Nanobody design against the OmpA-like domain-containing protein of Epilithonimonas hispanica

Target sequence: MEETTCGKPINLKNIHYDLDKYFIREDAKAELNKMVQFMKDNPNVKVELSSHTDSRASDDYNKILSQNRANAAVDYLVSKGIDKARLKPVGYGETQLLNKCSNDVNCNEQQHQINRRTEMKVICP

Starting nanobody, numbered sequentially along the chain: QVQLVESGGGLVQPGRSLRLSCAASGYISSSDVMAWYRQAPGKQRELVASILNGYEAVYADSVKGRFTISRDNGKNTVYLQMNSLKPEDTAVYYCNVFLKGYWGQGTQVTVSS

Folding the sequences together gives this model.
Amino acid sequence: MEETTCGKPINLKNIHYDLDKYFIREDAKAELNKMVQFMKDNPNVKVELSSHTDSRASDDYNKILSQNRANAAVDYLVSKGIDKARLKPVGYGETQLLNKCSNDVNCNEQQHQINRRTEMKVICP
Amino acid sequence: QVQLVESGGGLVQPGRSLRLSCAASGYISSSDVMAWYRQAPGKQRELVASILNGYEAVYADSVKGRFTISRDNGKNTVYLQMNSLKPEDTAVYYCNVFLKGYWGQGTQVTVSS
């Protein structure tokens, strides 16, 4: 378990998305439930949810898709009792790939899946 | 299962406004993202705006500040207010339940001097 000090990532796995989807997969709910418990146990913590796409669409499409991925994750946490004011959803589109799979690089589906994710970061007051 | 009907298109001069409507028949969840797309002649369909109840709307850069998407859940209707129209906004406009494959027939918007 990674340290949960302010400004550092929580030791939670990224949640992932199917291609061209923003809904929360069943496997992602388990990870989001850990975040719910963490935030209930630490009532002064705020969290930024940063959502991303792979590189296989236009910048505008990916911006909108990633923002809706972040919004869906926030909506899930709110449905579990977290105050929406403690959550900041941010979509980055394809601007922060974790690997070399940019538009002109031939990558397989597993390599693209790595980028279709939401990361969760604790925000200090 | 869900049918979407766009209306409000027309021929207008640059700088004018139009308000598009998208009436839905059938159930659309409050958690569904509603979207407007457009397709200009000879171009690929492009996403213009999206809205999720309770969250700020998201826009393509080319329309930000000029277009406003809104949603009236009581009327099961989505709107696109298009201000300061430009010739490059000329396209068929489609509403859609984002990423669920429910498309309308589209409404033509032509911006010409």
């Amino acid at each position: 378990m990674e340290e949960t000090t302010c400004g550092k990532p929580i030791n939670l796995k990224n949640i992932h998305y199917d291609l061209d989807k923003y809904f929360i997969r069943e496997d992602a709910k388990a990870e989001l439930n850990k975040m719910v418990q963490f935030m209930k146990d630490n009532p002064n913590v705020k969290v930024e949810l940063s959502s991303h796409t792979d590189s296989r669409a236009s910048d505008d499409y990916n911006k909108i898709l990633s923002q809706n991925r972040a919004n869906a994750a926030v909506d899930y946490l709110v449905s579990k009792g977290i105050d929406k004011a403690r959550l900041k959803p941010v979509g980055y589109g394809e601007t922060q790939l974790l690997n070399k799979c940019s538009n002109d690089v031939n990558c397989n589906e597993q390599q693209h899946q790595i980028n279709r994710r939401t990361e969760m970061k604790v925000i200090c007051p | 299962q869900v049918q979407l009907v766009e209306s409000g298109g027309g021929l207008v001069q640059p700088g004018r406004s139009l308000r598009l409507s998208c009436a839905a028949s059938g159930y659309i969840s409050s958690s569904d993202v509603m979207a407007w797309y457009r397709q200009a002649p000879g171009k690929q369909r492009e996403l213009v705006a999206s809205i999720l109840n309770g969250y700020e709307a998201v826009y393509a850069d080319s329309v930000k500040g000029r277009f406003t998407i809104s949603r009236d859940n009581g009327k099961n209707t989505v709107y696109l207010q298009m201000n300061s129209l430009k010739p490059e906004d000329t396209a068929v406009y489609y509403c859609n339940v984002f990423l669920k494959g429910y498309w309308g027939q589209g409404t033509q918007v032509t911006v010409s001097s």

All structures and binding effects here are computed predictions, with no experimental measurement behind them.

Candidate 1. Frankly, the V58I mutant looks like a large step backward in predicted binding. In the starting design, which is the first baseline, V58 of CDR2 rests against the target's helical residues I64 and Q67. Isoleucine adds only a methylene group, yet the variant cannot be placed reliably on the target, suggesting little spare room here.

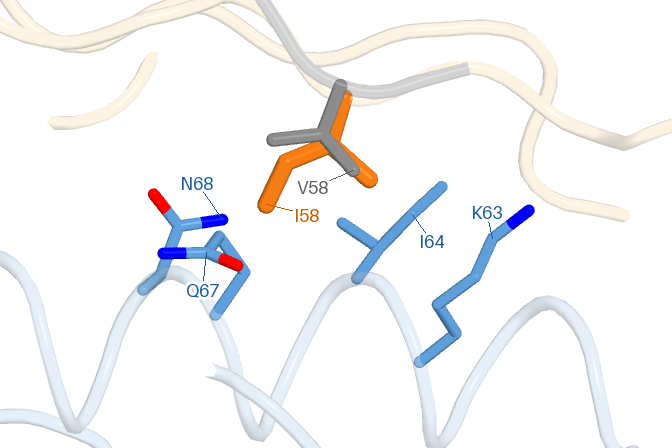
V58I overlaid on the baseline pose near target I64 and Q67, with the old side chain gray, the new one orange and target residues blue. Dashes in these pictures mark polar contacts in a single prediction; a bond that most other predictions lack is treated as absent in the text.

Candidate 2. The binder is altered by F98I in CDR3, and its predicted grip loosens sharply. F98 nestles against target Y22, Y61 and L65, linking a loop to a helix. With isoleucine, no dependable binding arrangement emerges. Hydrophobicity alone seems insufficient where a flat ring meets tyrosines.

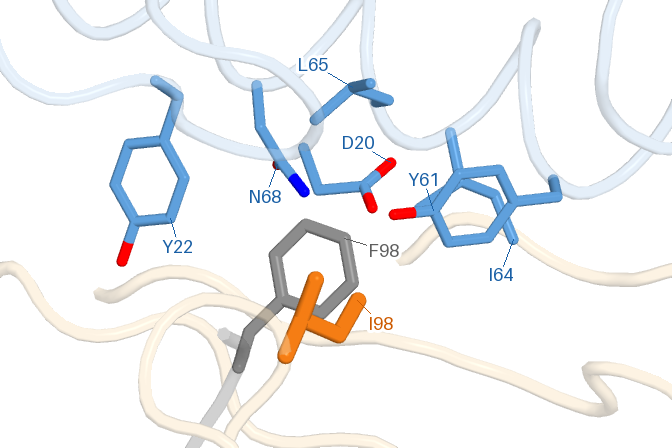
F98I beside target Y22, Y61 and L65.

Candidate 3. Predicted affinity following D32Y in CDR1 and L52V in CDR2 turns out lower. In the baseline, D32 only grazes target Y22, while L52 leans on target N71. The variant's position on the target is uncertain. Valine may fall short of N71, or tyrosine may crowd the loop, but the paired edits cannot be separated.

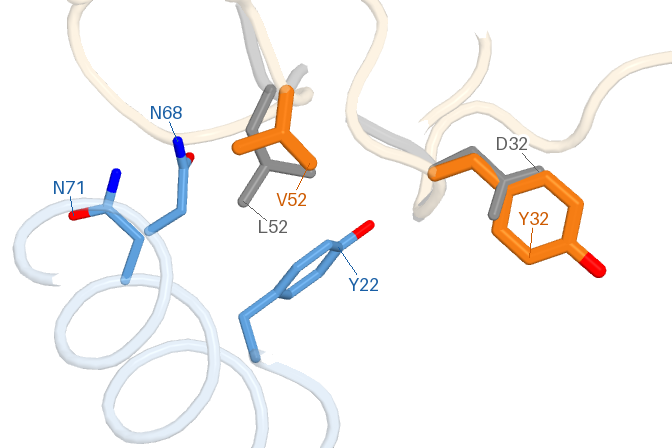
D32Y and L52V overlaid on the baseline pose, with target Y22, N68 and N71.

Candidate 4. The mutant carrying S31R in CDR1 and L99S in CDR3 is classed as affinity-enhancing in the prediction. S31 merely brushes target Y22 and D75, whereas R31 forms a salt bridge with D75. L99 lies against target D20, K21 and Y22. Serine keeps touching K21 and Y22, hydrogen-bonds to the D20 backbone, and bonds to K21 through its own backbone.

Elsewhere, binder K100 gains contact with target F23, and binder K64 comes near the like-charged target K63. Both edits plausibly suit their polar surroundings, though neither earns the credit alone. Both carry forward into the new baseline.

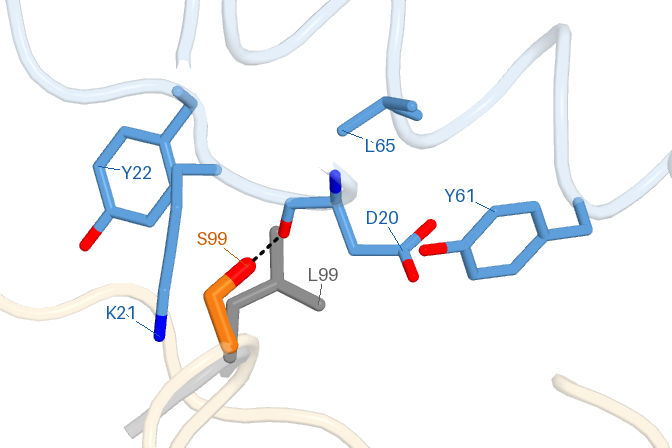
L99S beside target D20, K21 and Y22.

Candidate 5. With D32K in CDR1, predicted affinity for the target worsens greatly. D32 has only glancing contact with target Y22 and F23, yet the lysine variant finds no convincing placement. Such faint contacts do not explain the loss, though reversing the charge next to binder R31 might disturb the loop.

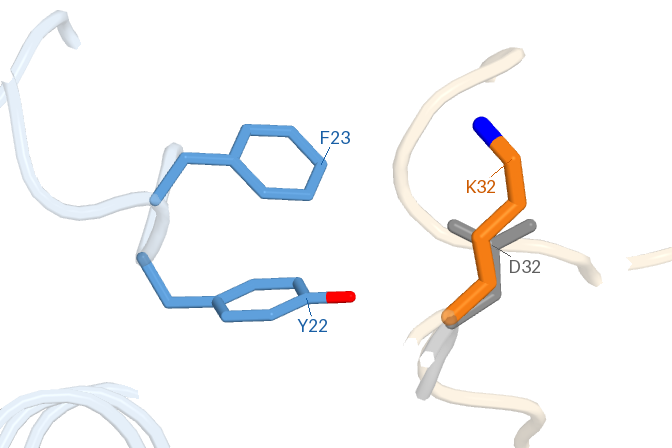
D32K overlaid on the baseline pose, with target Y22 and F23.

Candidate 6. The F98P mutant looks like a major setback for predicted binding. The ring that meets target Y22, Y61 and L65 is gone, and the modelled complex becomes unreliable. Proline also constrains the CDR3 backbone, but the similar result with isoleucine points to the missing aromatic surface as a shared cause.

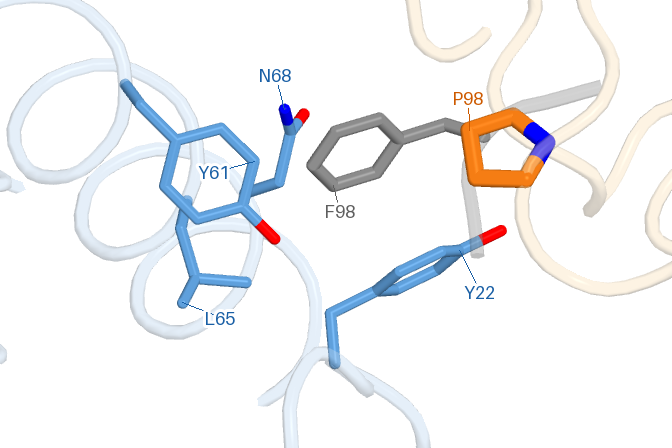
F98P overlaid on the baseline pose, with target Y22, Y61, L65 and N68.

Candidate 7. The binder is altered by R31L, and its modelled hold on the target weakens greatly. Leucine cannot reproduce arginine's salt bridge with target D75, and the binding geometry is left unresolved. The starting design manages with serine here, so a greasy side chain near the acid may add to the cost of the lost bridge.

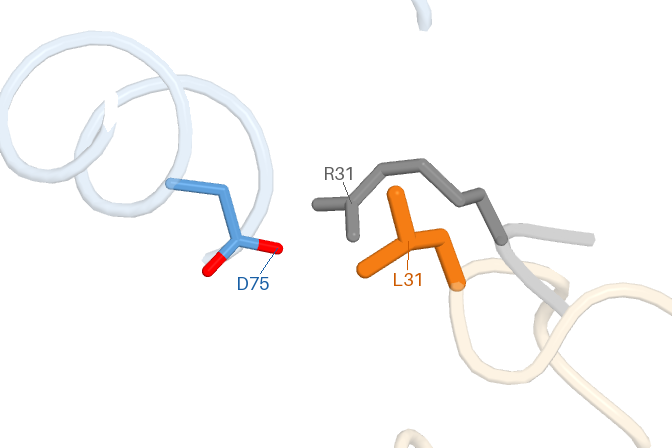
R31L beside target D75.

Candidate 8. Computed affinity following Y55T in CDR2 turns out far lower. Y55 spreads across target N71, V74, D75, K84 and P89, and hydrogen-bonds to both the side chain and backbone of D75. The threonine variant has no trustworthy placement. It retains a hydroxyl but probably lacks the reach and breadth to cover this patch.

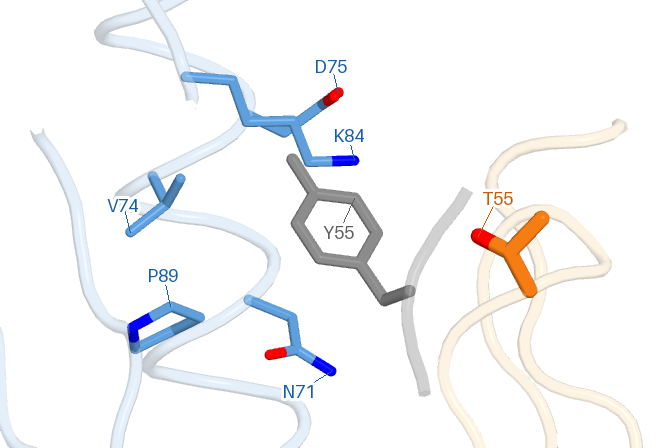
Y55T overlaid on the baseline pose, with target N71, V74, D75, K84 and P89.

Candidate 9. The Y55V and F98V double mutant is predicted to be strongly affinity-reducing. It removes the CDR2 ring at target D75 and the CDR3 ring at target Y22, Y61 and L65, leaving no credible complex. Either loss could suffice, given the earlier single edits at these positions.

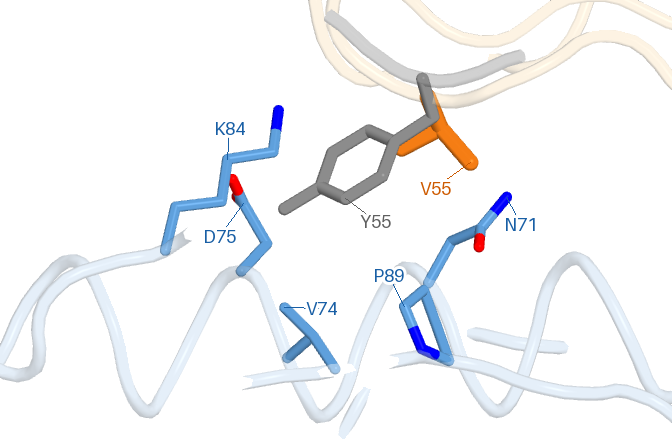
Y55V overlaid on the baseline pose, with target N71, V74, D75, K84 and P89.

Candidate 10. With Y59K in CDR2, expected affinity drops steeply. Y59 only skims target I64, and the lysine variant cannot be positioned with confidence. The contacts do not account for this, although the tyrosine may support the binder's own structure.

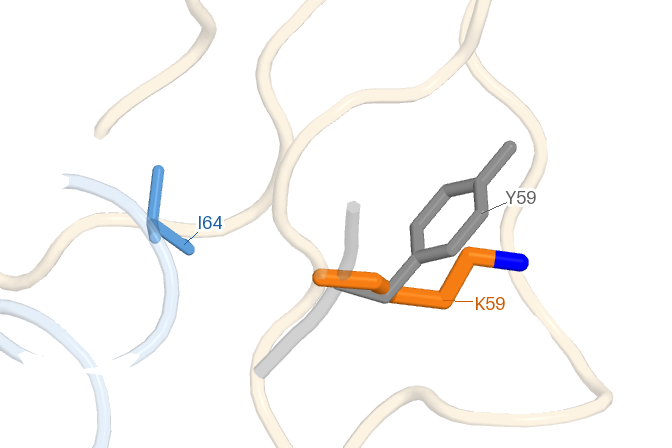
Y59K overlaid on the baseline pose, with target I64.

Candidate 11. The M34R mutant, in CDR1, looks like a step backward in predicted binding. Neither side chain holds a lasting contact with the target, but binder K100 loses its contact with target F23. The effect is probably indirect: this methionine usually points into the nanobody core, where a charge fits poorly.

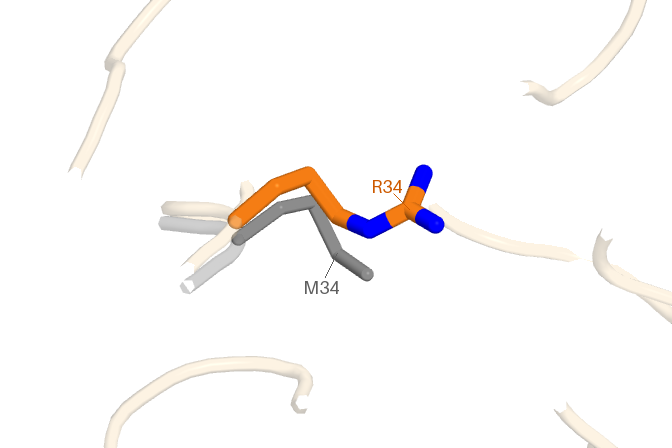
M34R, with no target residue close enough to be drawn.

Candidate 12. The binder is altered by Y55N and S99H, and its predicted grip becomes much looser. Asparagine replaces the ring at target D75, while histidine replaces the serine bonded to the target's D20–K21 loop. No reliable arrangement results. Losing Y55 could explain this by itself, so the effect of histidine remains unknown.

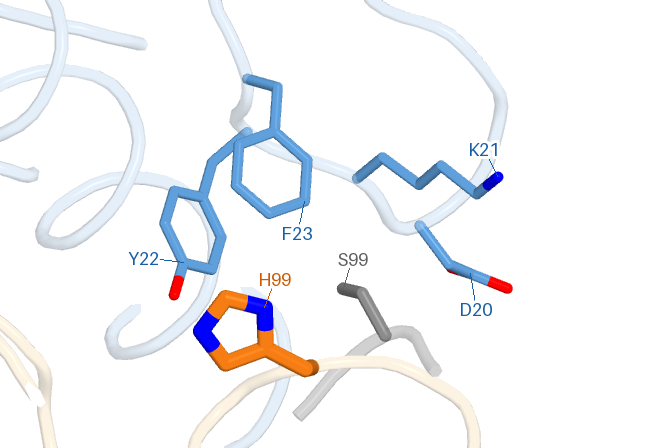
S99H beside target D20, K21, Y22 and F23.

Candidate 13. Modelled affinity following L52S and Y55N turns out much lower. Both edits put small polar groups where larger CDR2 side chains cover target N71 and, in the case of Y55, the patch around D75. Where the variant would sit is unclear. Reduced coverage is a likely cause, but serine's share is not isolated.

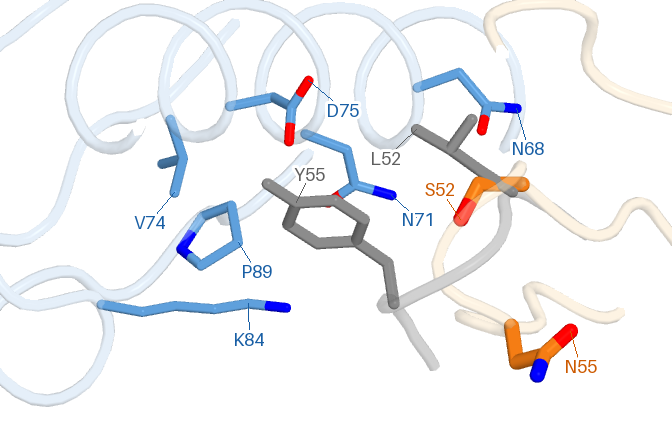
L52S and Y55N overlaid on the baseline pose, with target N71, V74, D75 and K84.

Candidate 14. The G54Q mutant, in CDR2, is classed as strongly affinity-reducing by prediction. G54 hydrogen-bonds through its backbone to target K84, and the glutamine variant yields no dependable complex. Glutamine has the same backbone groups, so the turn may need glycine's flexibility or lack space for a side chain.

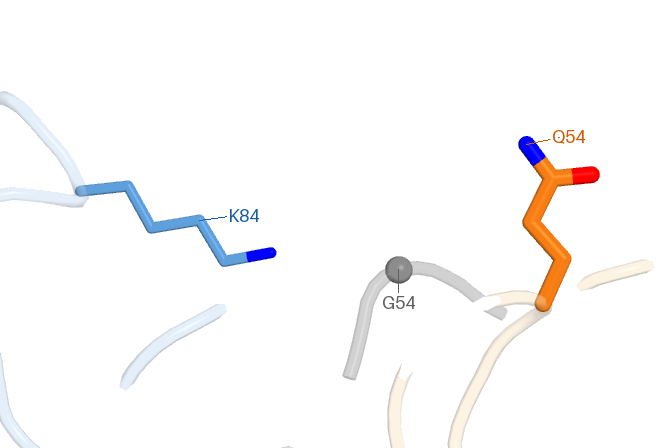
G54Q overlaid on the baseline pose, with target K84.

Candidate 15. With S99Y, predicted affinity for the target worsens. Tyrosine lies against target Y22 and F23 but gives up serine's hydrogen bonds to D20 and K21. The aromatic contact apparently does not repay the lost polar pairing along this loop.

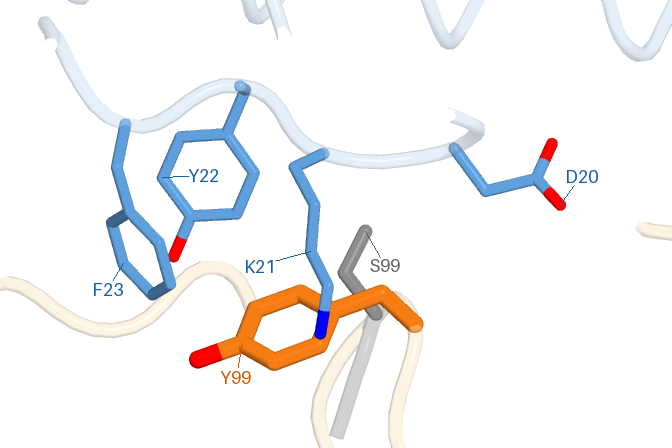
S99Y beside target D20, K21, Y22 and F23.

Candidate 16. The S50T mutant, in CDR2, looks like an improvement in predicted binding. Threonine preserves serine's hydrogen bond to target N68 and adds contact with target I64, plausibly through its extra methyl group. Binder D61 now also presses against target D60, binder F98 trades target Y61 for N68, and binder K100 loses target F23. S50T joins the baseline.

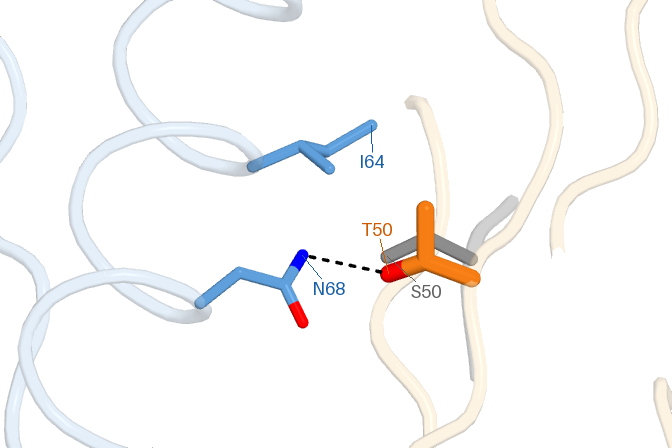
S50T beside target I64 and N68.

Candidate 17. The binder is altered by L52F, and its predicted grip tightens. Leucine touches only target N71, while phenylalanine extends over N71, A72 and D75. The broader ring probably covers more of the helix face. L52F is retained.

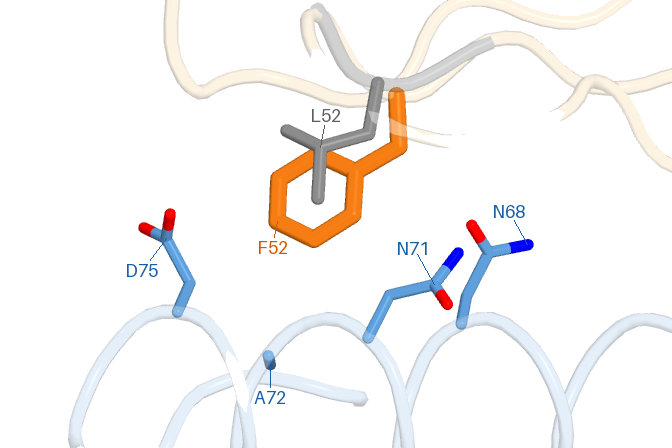
L52F beside target N68, N71, A72 and D75.

Candidate 17 is the best design overall, combining S31R, S50T, L52F and L99S. It is predicted to bind far better than the starting nanobody, with moderate confidence in the modelled interface. In this complex, binder F98 again touches target Y61, and binder K100 again touches target F23.

Final sequence: QVQLVESGGGLVQPGRSLRLSCAASGYISSRDVMAWYRQAPGKQRELVATIFNGYEAVYADSVKGRFTISRDNGKNTVYLQMNSLKPEDTAVYYCNVFSKGYWGQGTQVTVSS

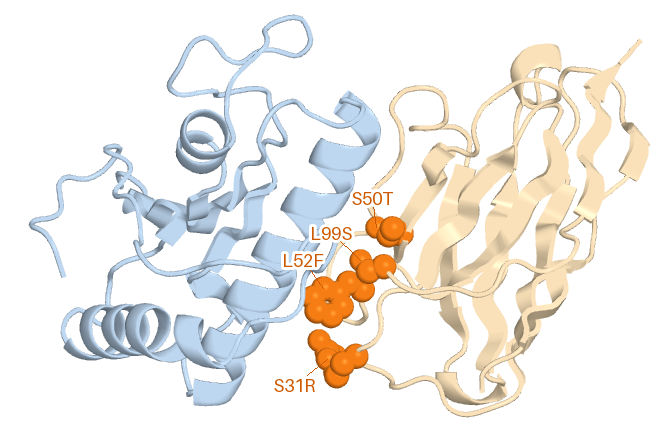
The whole final complex, with the target pale blue, the binder pale orange and side chains that differ from the start as orange spheres.

The predictions favor a binder that covers the target's helical face from D60 to D75 while holding the D20–F23 loop. Around target N71 and D75, they favor aromatic rings at binder positions 52 and 55, an arginine at 31 to pair with the acid, and glycine at 54 beside target K84. Around target I64 and N68, compact side chains are preferred: threonine at binder position 50 and valine at 58. Phenylalanine at 98 links helix and loop, and serine at 99 supplies polar pairing along the loop. Binder V33 and L47 also contact the target, but are untested.

The predictions argue against shrinking binder Y55 or F98, enlarging G54 or V58, and placing leucine at 31 or tyrosine at 99. They also disfavor positive charges in place of binder D32, M34 or Y59, even though these residues make little or no contact with the target.